# Editing a minibinder against a Rathayibacter SecDF P1 head subdomain protein

The target is a SecDF P1 head subdomain domain-containing protein from Rathayibacter.

Target sequence: MIRRTAVGAAALLLLALTGCTAESPAPTPSASTGGSLELAVSTVCAPGVDPQCVAVGGQNVVVDPAAFTRAGIASAGVVDTGGVEVVDVRFDDEGAAVFQRSTREAADAGAEARLLMRAGDELVAATTVMQAMEGDSVQIAPGDADAQEIVDLIRAG

Starting binder: DEKKEKKFKKIFEKFRIRLLKKNVLLYGYGDRLAADPEKGFDYLEDLLKNRFPEFLEEFEEFRKEYEEEVKQ

A model of the two together, with the target as the first chain:
Amino acid sequence: MIRRTAVGAAALLLLALTGCTAESPAPTPSASTGGSLELAVSTVCAPGVDPQCVAVGGQNVVVDPAAFTRAGIASAGVVDTGGVEVVDVRFDDEGAAVFQRSTREAADAGAEARLLMRAGDELVAATTVMQAMEGDSVQIAPGDADAQEIVDLIRAG
Amino acid sequence: DEKKEKKFKKIFEKFRIRLLKKNVLLYGYGDRLAADPEKGFDYLEDLLKNRFPEFLEEFEEFRKEYEEEVKQ
Repeated sequence: MIRRTAVGAAALLLLALTGCTAESPAPTPSASTGGSLELAVSTVCAPGVDPQCVAVGGQNVVVDPAAFTRAGIASAGVVDTGGVEVVDVRFDDEGAAVFQRSTREAADAGAEARLLMRAGDELVAATTVMQAMEGDSVQIAPGDADAQEIVDLIRAG
Repeated sequence: DEKKEKKFKKIFEKFRIRLLKKNVLLYGYGDRLAADPEKGFDYLEDLLKNRFPEFLEEFEEFRKEYEEEVKQ
């Protein structure tokens, strides 16, 4: 190219590099107005066999810290259901999709599968899922923990 | 039968809560199962027998409670 018209082509290439504004939104965890849970599907284990075998809720389950997916929460609270205090969680739209997929995976994996739920850095449940869930809510039995403390952990996330 | 449907929902909820206390989720089609209780029991029995046989004893208690309730 004899003229600086190639400069325009080079500038176009630089604009094409700024066209990397197709940068996918890096998934920044969105703050949910109601907090969050983190969900993972795992399996029961024998202590001392698997180094990631962790006790939770009277069970032993494999915990892979990298396997958790955040599920945003629209609301969380303590409710009395049938004379039992439980944590009642309603997911936001994106969280409901995560929850529904996770329950389908857990239900399909069989009787030894567990849906792990983490609030903050604390495992709060290792749940057997008999059926894939189609709703946007779940109730969590707190066991020996205080139901309100679990709600507080969910809301803080 | 609307009366049977109400009784199924009542006894099913007790069964669901007993499972929930053990961190076992059995949600979903409570209202749909109640619309035809015989098919609801068949579905649940098949699910438990094939996938979760350790809960068959509790399921049979649920069925028994329902049957006693509908006699009244």

All structures and binding effects described here are computed, and none is measured.

## Variant 1

Changing the binder's arginine 16 to lysine, valine 24 to isoleucine and phenylalanine 55 to leucine is strongly disfavored by the calculation. Ile24 still rests on target Thr128 and Met130, but Lys16 loses the hydrogen bond to target Gln139, and Leu55 lets go of Met130. The shorter side chains at 16 and 55 may simply lack the reach.

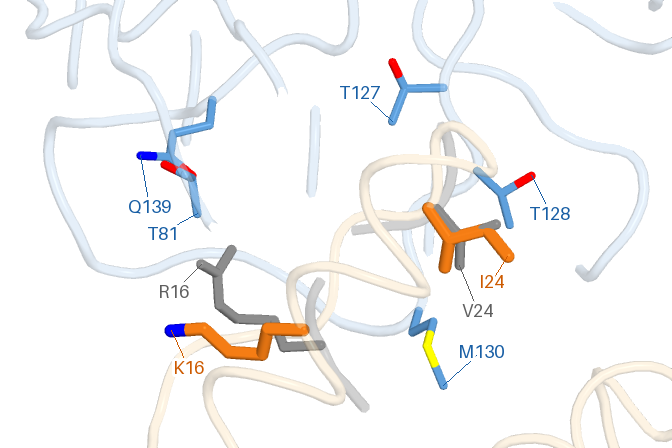
Valine 24 to isoleucine and arginine 16 to lysine near target Thr128, Met130 and Gln139, with old side chains gray, new ones orange and target residues blue. Dashes in these pictures mark polar contacts in a single prediction; the text follows the consensus of the predictions, so the two can differ.

## Variant 2

With tyrosine 43 to leucine and arginine 51 to glutamine, the design ranks about the same, and the start remains the running best. Binder Tyr43 was hydrogen-bonded to target Gln131, and Arg51 to the backbone of target Ala107. Both bonds disappear, suggesting that they contribute little here.

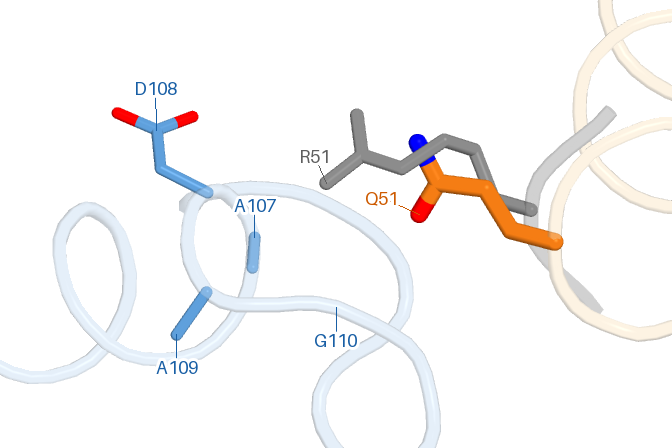
Arginine 51 to glutamine beside target Ala107 through Gly110.

## Variant 3

Leucine 26 to proline, leucine 47 to phenylalanine and asparagine 50 to glutamate come together, and the modelled interface improves. This becomes the running best.

Binder residue 47 moves from target Gln131 to Met130, whose flexible, sulfur-containing side chain suits an aromatic partner. Pro26 only brushes Met130, where leucine had packed, and Glu50 makes no steady contact. Gln131 trades its hydrogen bond with binder Tyr43 for one with the Gly28 backbone, while binder Leu20 gains target Val86. Proline may stiffen the loop usefully, but its share cannot be separated.

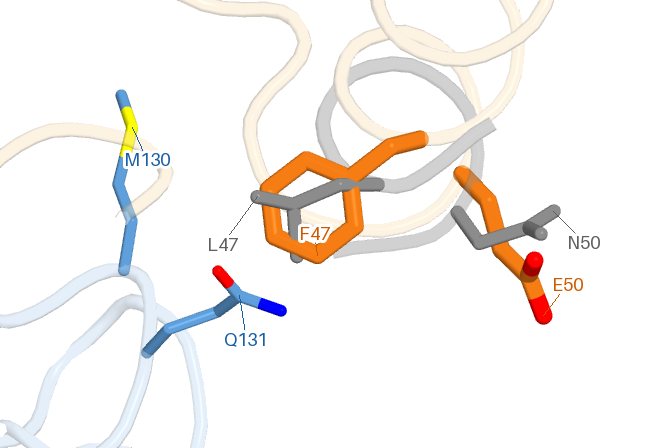
Leucine 47 to phenylalanine and asparagine 50 to glutamate, with target Met130 and Gln131.

## Variant 4

Isoleucine 17 to methionine with phenylalanine 55 to lysine ranks far lower than the running best. Binder Ile17 lay against target Thr81, and Phe55 against target Met130; now the binder cannot be placed reliably. A charge in the nonpolar cluster around Met130 is a plausible cause.

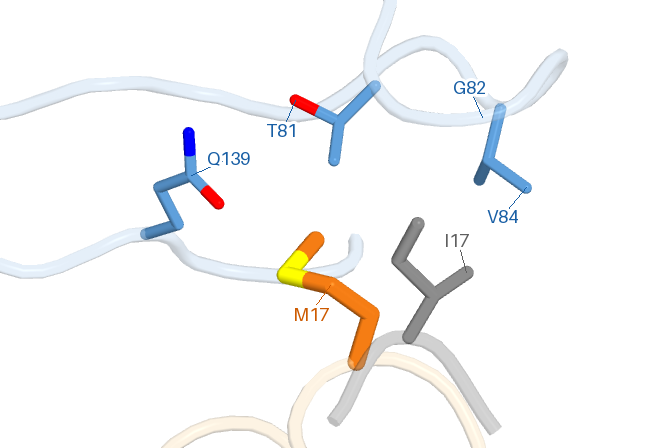
Isoleucine 17 to methionine, overlaid on the earlier pose near target Thr81 and Val84.

## Variant 5

After asparagine 23 to phenylalanine and leucine 25 to threonine, the design is much less likely to bind, by the model. The original residues form backbone hydrogen bonds with target Thr128 and Met130, much like an added strand. Asn23 also bonds to the backbone of target Ala141, and Leu25 nestles among target Thr127, Val129, Met133 and Val138. No dependable pose remains, perhaps because phenylalanine lacks the amide and threonine underfills that nonpolar site.

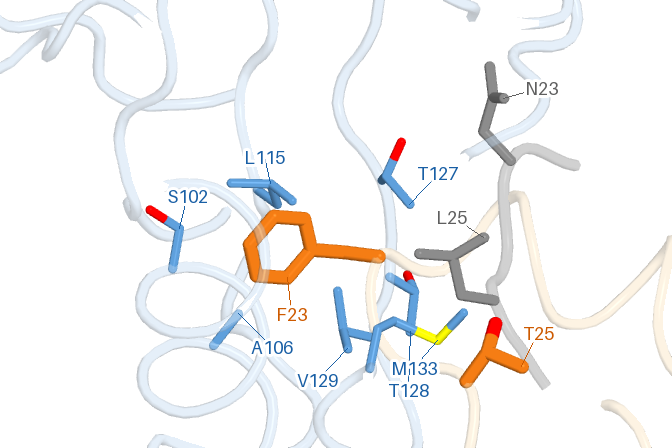
Asparagine 23 to phenylalanine and leucine 25 to threonine, overlaid on the earlier pose near target Thr127, Val129 and Met133.

## Variant 6

This variant combines valine 24 to alanine, tyrosine 27 to isoleucine and glutamate 54 to histidine, and the modelled interface deteriorates sharply. Ala24 loses target Thr128 and Met130, and His54 has no steady partner. The binder shifts: residue 27 leaves target Gln131 to take over Val129 and Met133 from binder Leu25. A second aliphatic residue in the loop may compete for the leucine's site.

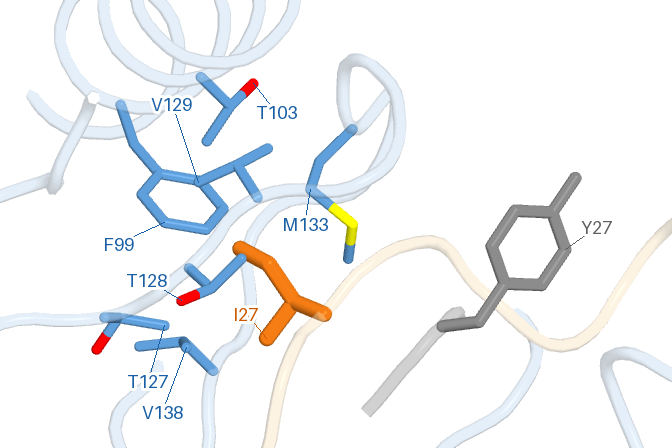
Tyrosine 27 to isoleucine near target Thr127, Val129 and Met133, with the old binder overlaid on the new pose.

## Variant 7

Leucine 20 to valine, tyrosine 29 to phenylalanine and phenylalanine 55 to tryptophan are together heavily disfavored. Binder Leu20 touched target Val86 and Gln139, while Tyr29 and Phe55 met target Gln131 and Met130, respectively. Valine may be too short or tryptophan too bulky, but without a trustworthy pose the cause stays open.

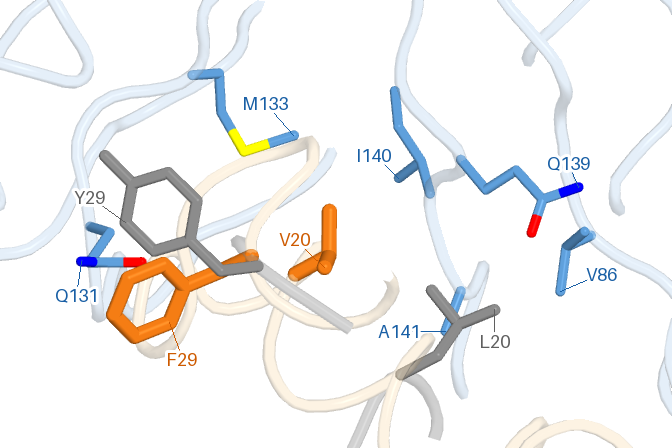
Leucine 20 to valine and tyrosine 29 to phenylalanine, overlaid on the earlier pose near target Val86, Gln131 and Gln139.

## Variant 8

Editing arginine 16 to asparagine, asparagine 23 to threonine and leucine 25 to arginine gives a design that ranks far lower. No convincing complex emerges. Asn16 is probably too short to keep the bond to target Gln139, and Arg25 would bring a charge to the nonpolar patch at target Val129, Met133 and Val138.

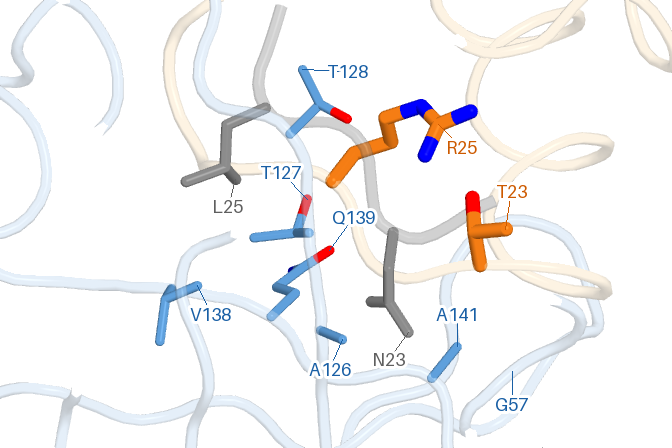
Leucine 25 to arginine and asparagine 23 to threonine near target Thr127, Thr128 and Val138.

## Variant 9

Lysine 21 to arginine with glutamate 54 to phenylalanine is disfavored by the calculation. Arg21 lies on target Val84 as lysine did, and Phe54 settles against target Ala111, which glutamate only grazed. These contacts do not explain the decline.

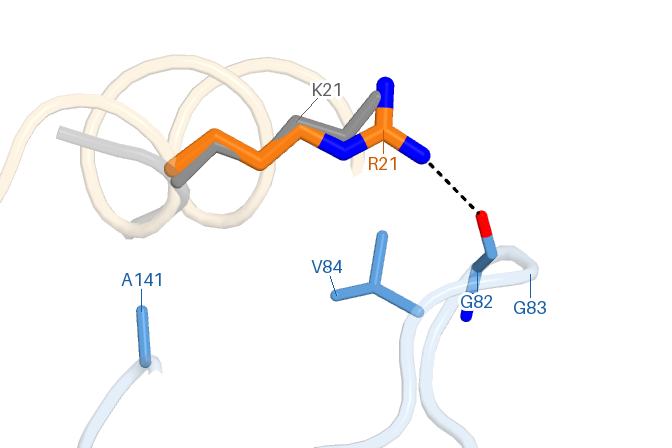
Lysine 21 to arginine beside target Gly83 and Val84.

## Variant 10

With tyrosine 27 to glutamate and phenylalanine 52 to tyrosine, the modelled interface improves greatly, and both edits enter the running best. Where Tyr27 leaned on target Gln131, Glu27 makes a backbone hydrogen bond to it and touches target Met133. Tyr52 keeps the ring's contacts with target Ala111, Thr128 and Met130.

Nearby, binder Arg32 gains a hydrogen bond to Gln131, and binder Asn23 and Arg51 pick up target Thr127 and Gly110, respectively. In exchange, binder Val24 releases Met130, and Leu25 releases target Val129 and Val138. A polar residue at 27 may help the loop settle around Gln131, though neither edit is tested alone.

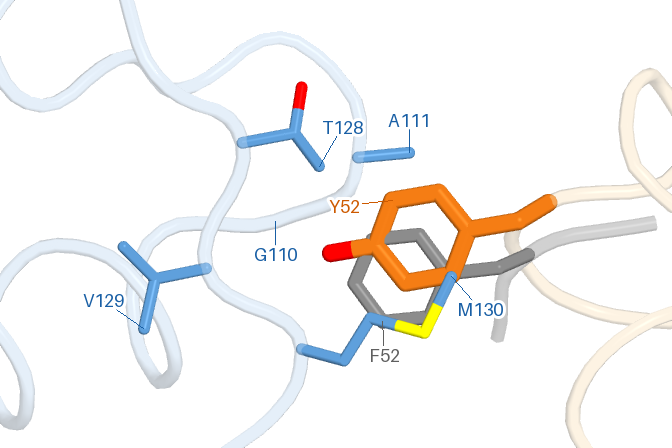
Phenylalanine 52 to tyrosine among target Ala111, Thr128 and Met130.

## Variant 11

Arginine 16 to glutamate, tyrosine 29 to histidine and arginine 32 to lysine make binding much less likely, by the model. The pose becomes uncertain. All three original residues engaged target glutamines, Arg16 at Gln139 and the others at Gln131, and their shorter replacements may fail to reach those amides.

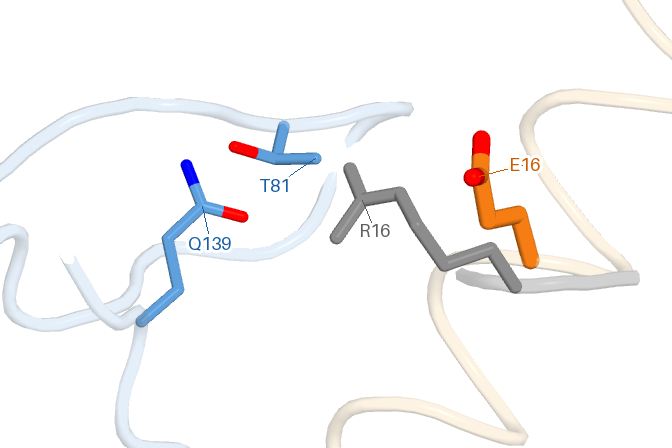
Arginine 16 to glutamate, overlaid on the earlier pose near target Thr81 and Gln139.

## Variant 12

The variant carrying isoleucine 17 to tyrosine and leucine 48 to isoleucine ranks far lower. Binder Ile17 and Leu48 sat against target Thr81 and Met130, respectively, and no reliable placement survives their replacement. A large ring may crowd Thr81, or isoleucine's branching near the backbone may spoil the fit at Met130.

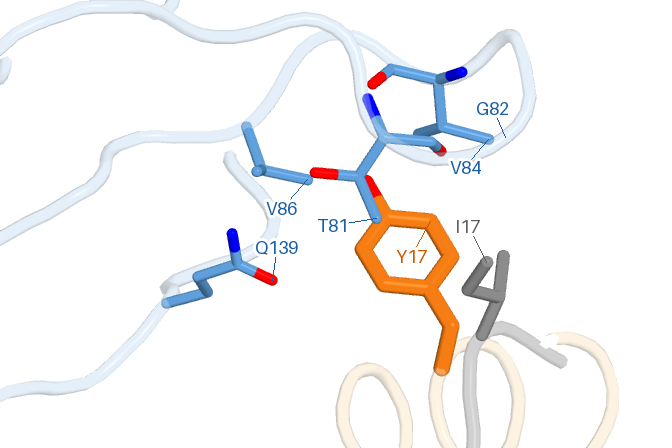
Isoleucine 17 to tyrosine, overlaid on the earlier pose near target Thr81 and Val84.

## Variant 13

On changing asparagine 23 to alanine and tyrosine 29 to methionine, the modelled interface deteriorates. Ala23 loses the hydrogen bonds to target Thr128 and Ala141, and Met29 leaves target Gln131. The binder shifts, and new contacts along its first helix, including a bond from Glu13 to target Thr81, apparently cannot make up for the loosened loop.

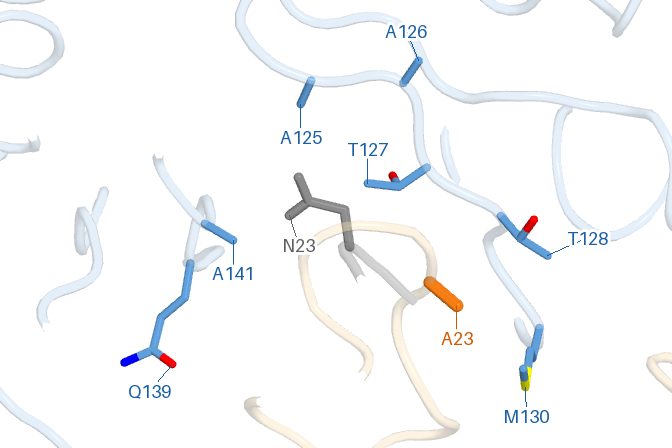
Asparagine 23 to alanine near target Thr127, Thr128 and Ala141.

## Variant 14

Valine 24 to alanine, leucine 25 to tyrosine and tyrosine 52 to phenylalanine together rank lower. Tyr25 keeps the backbone pairing, adds target Met117, Val129 and Val138, and bonds to the backbone of target Gln139. Phe52 keeps the same partners, but Ala24 only skims target Thr128, and binder Asn23 stops packing against target Ala141. The contacts do not clearly explain the result, since the gains at 25 look substantial.

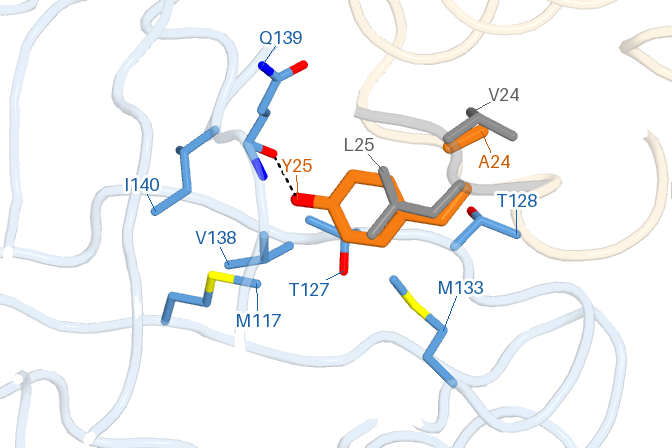
Leucine 25 to tyrosine and valine 24 to alanine near target Met117, Thr128, Val138 and Gln139.

## Variant 15

The combination of valine 24 to glycine, proline 26 to leucine and glutamate 27 to isoleucine is strongly disfavored. This stretch ran along target Thr128, Gln131 and Met133, and the binder now has no well-defined position. Adding glycine while removing proline probably loosens the loop, and Ile27 may again compete with binder Leu25.

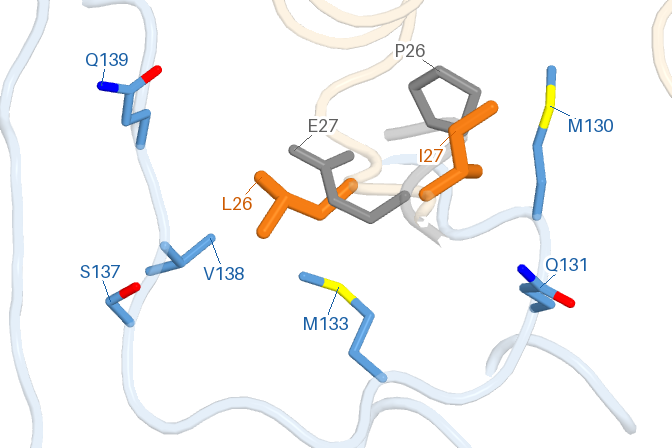
Proline 26 to leucine and glutamate 27 to isoleucine, overlaid on the earlier pose near target Met130, Gln131 and Met133.

## Variant 16

With isoleucine 17 to valine, lysine 21 to arginine and phenylalanine 55 to leucine, the design is far less likely to bind, by the model. The original side chains covered target Thr81, Val84 and Met130, respectively. Each swap is conservative, yet no credible pose results. Leu55 and Arg21 both appeared in earlier disfavored variants, so either could contribute.

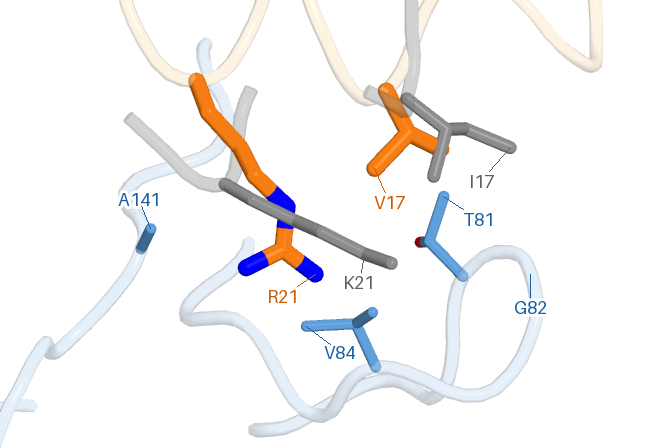
Lysine 21 to arginine and isoleucine 17 to valine, overlaid on the earlier pose near target Thr81 and Val84.

## Variant 17

Leucine 19 to glutamate, leucine 20 to arginine and tyrosine 29 to phenylalanine rank far lower as a set. The calculation settles on no clear complex. Binder Leu19 scarcely reached target Met130, whereas Leu20 fitted against target Val86 and Gln139, so the charge at 20 seems the likelier problem.

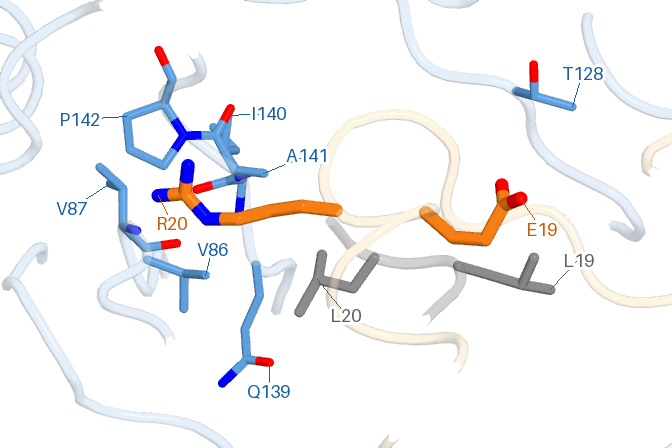
Leucine 20 to arginine and leucine 19 to glutamate, overlaid on the earlier pose near target Val86 and Gln139.

## Variant 18

Asparagine 23 to valine with proline 26 to tyrosine is heavily disfavored by the calculation. The binder's placement is again unresolved. Valine has no amide to offer the backbone of target Ala141, and tyrosine adds bulk and backbone freedom where proline lightly touched target Met130. Either could unsettle the loop.

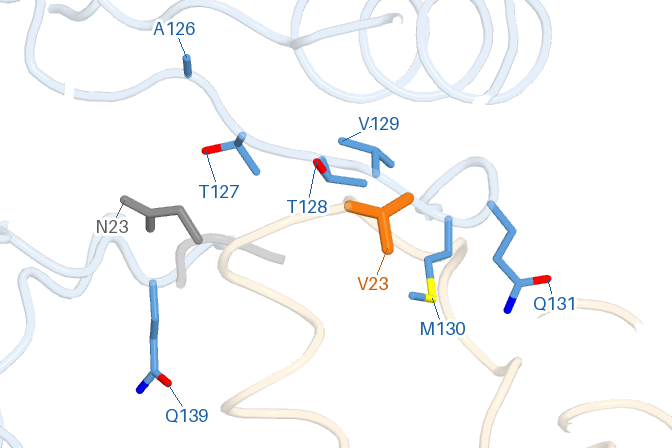
Asparagine 23 to valine, overlaid on the earlier pose near target Thr127 and Thr128.

## The resulting design and the target's preferences

The best design overall is variant 10, which ranks far higher than the start and carries Pro26, Glu27, Phe47, Glu50 and Tyr52.

Final binder: DEKKEKKFKKIFEKFRIRLLKKNVLPEGYGDRLAADPEKGFDYLEDFLKERYPEFLEEFEEFRKEYEEEVKQ

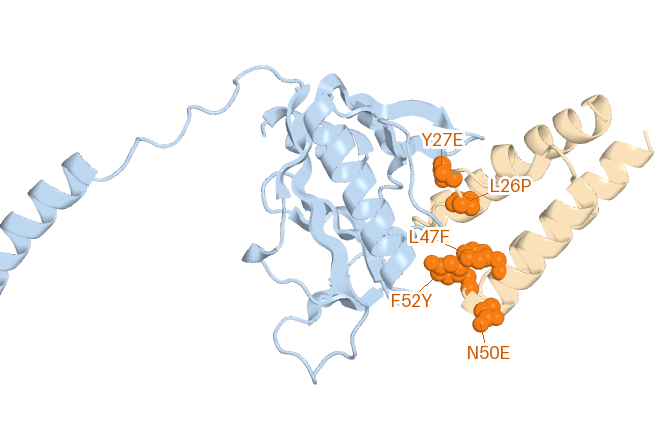
The final complex, with the target pale blue, the binder pale orange and side chains that differ from the start as orange spheres.

The predictions favor a binder loop whose backbone pairs with target Thr128 and Met130. Its preferred side chains are asparagine at 23, by target Ala141, valine at 24, on Thr128, and leucine at 25, against target Thr127 and Met133. Rigid Pro26 and polar Glu27 complete the loop, though each arrived with other edits.

They also favor surrounding target Met130 with aromatic and aliphatic side chains: binder Phe47, Leu48, Tyr52 and Phe55. On the first helix, Ile17, Leu20 and Lys21 offer aliphatic surface to target Thr81, Val86 and Val84. Long hydrogen-bond donors, binder Arg16 and Arg32, reach target Gln139 and Gln131, with binder Tyr29 resting on the latter.

The calculations argue against charge at binder positions 20, 25 and 55, smaller residues at 24, isoleucine at 27, and replacing Arg16, Ile17, Asn23, Tyr29 or Phe55. These warnings all come from combined edits, so the predicted cost of any single change remains an inference.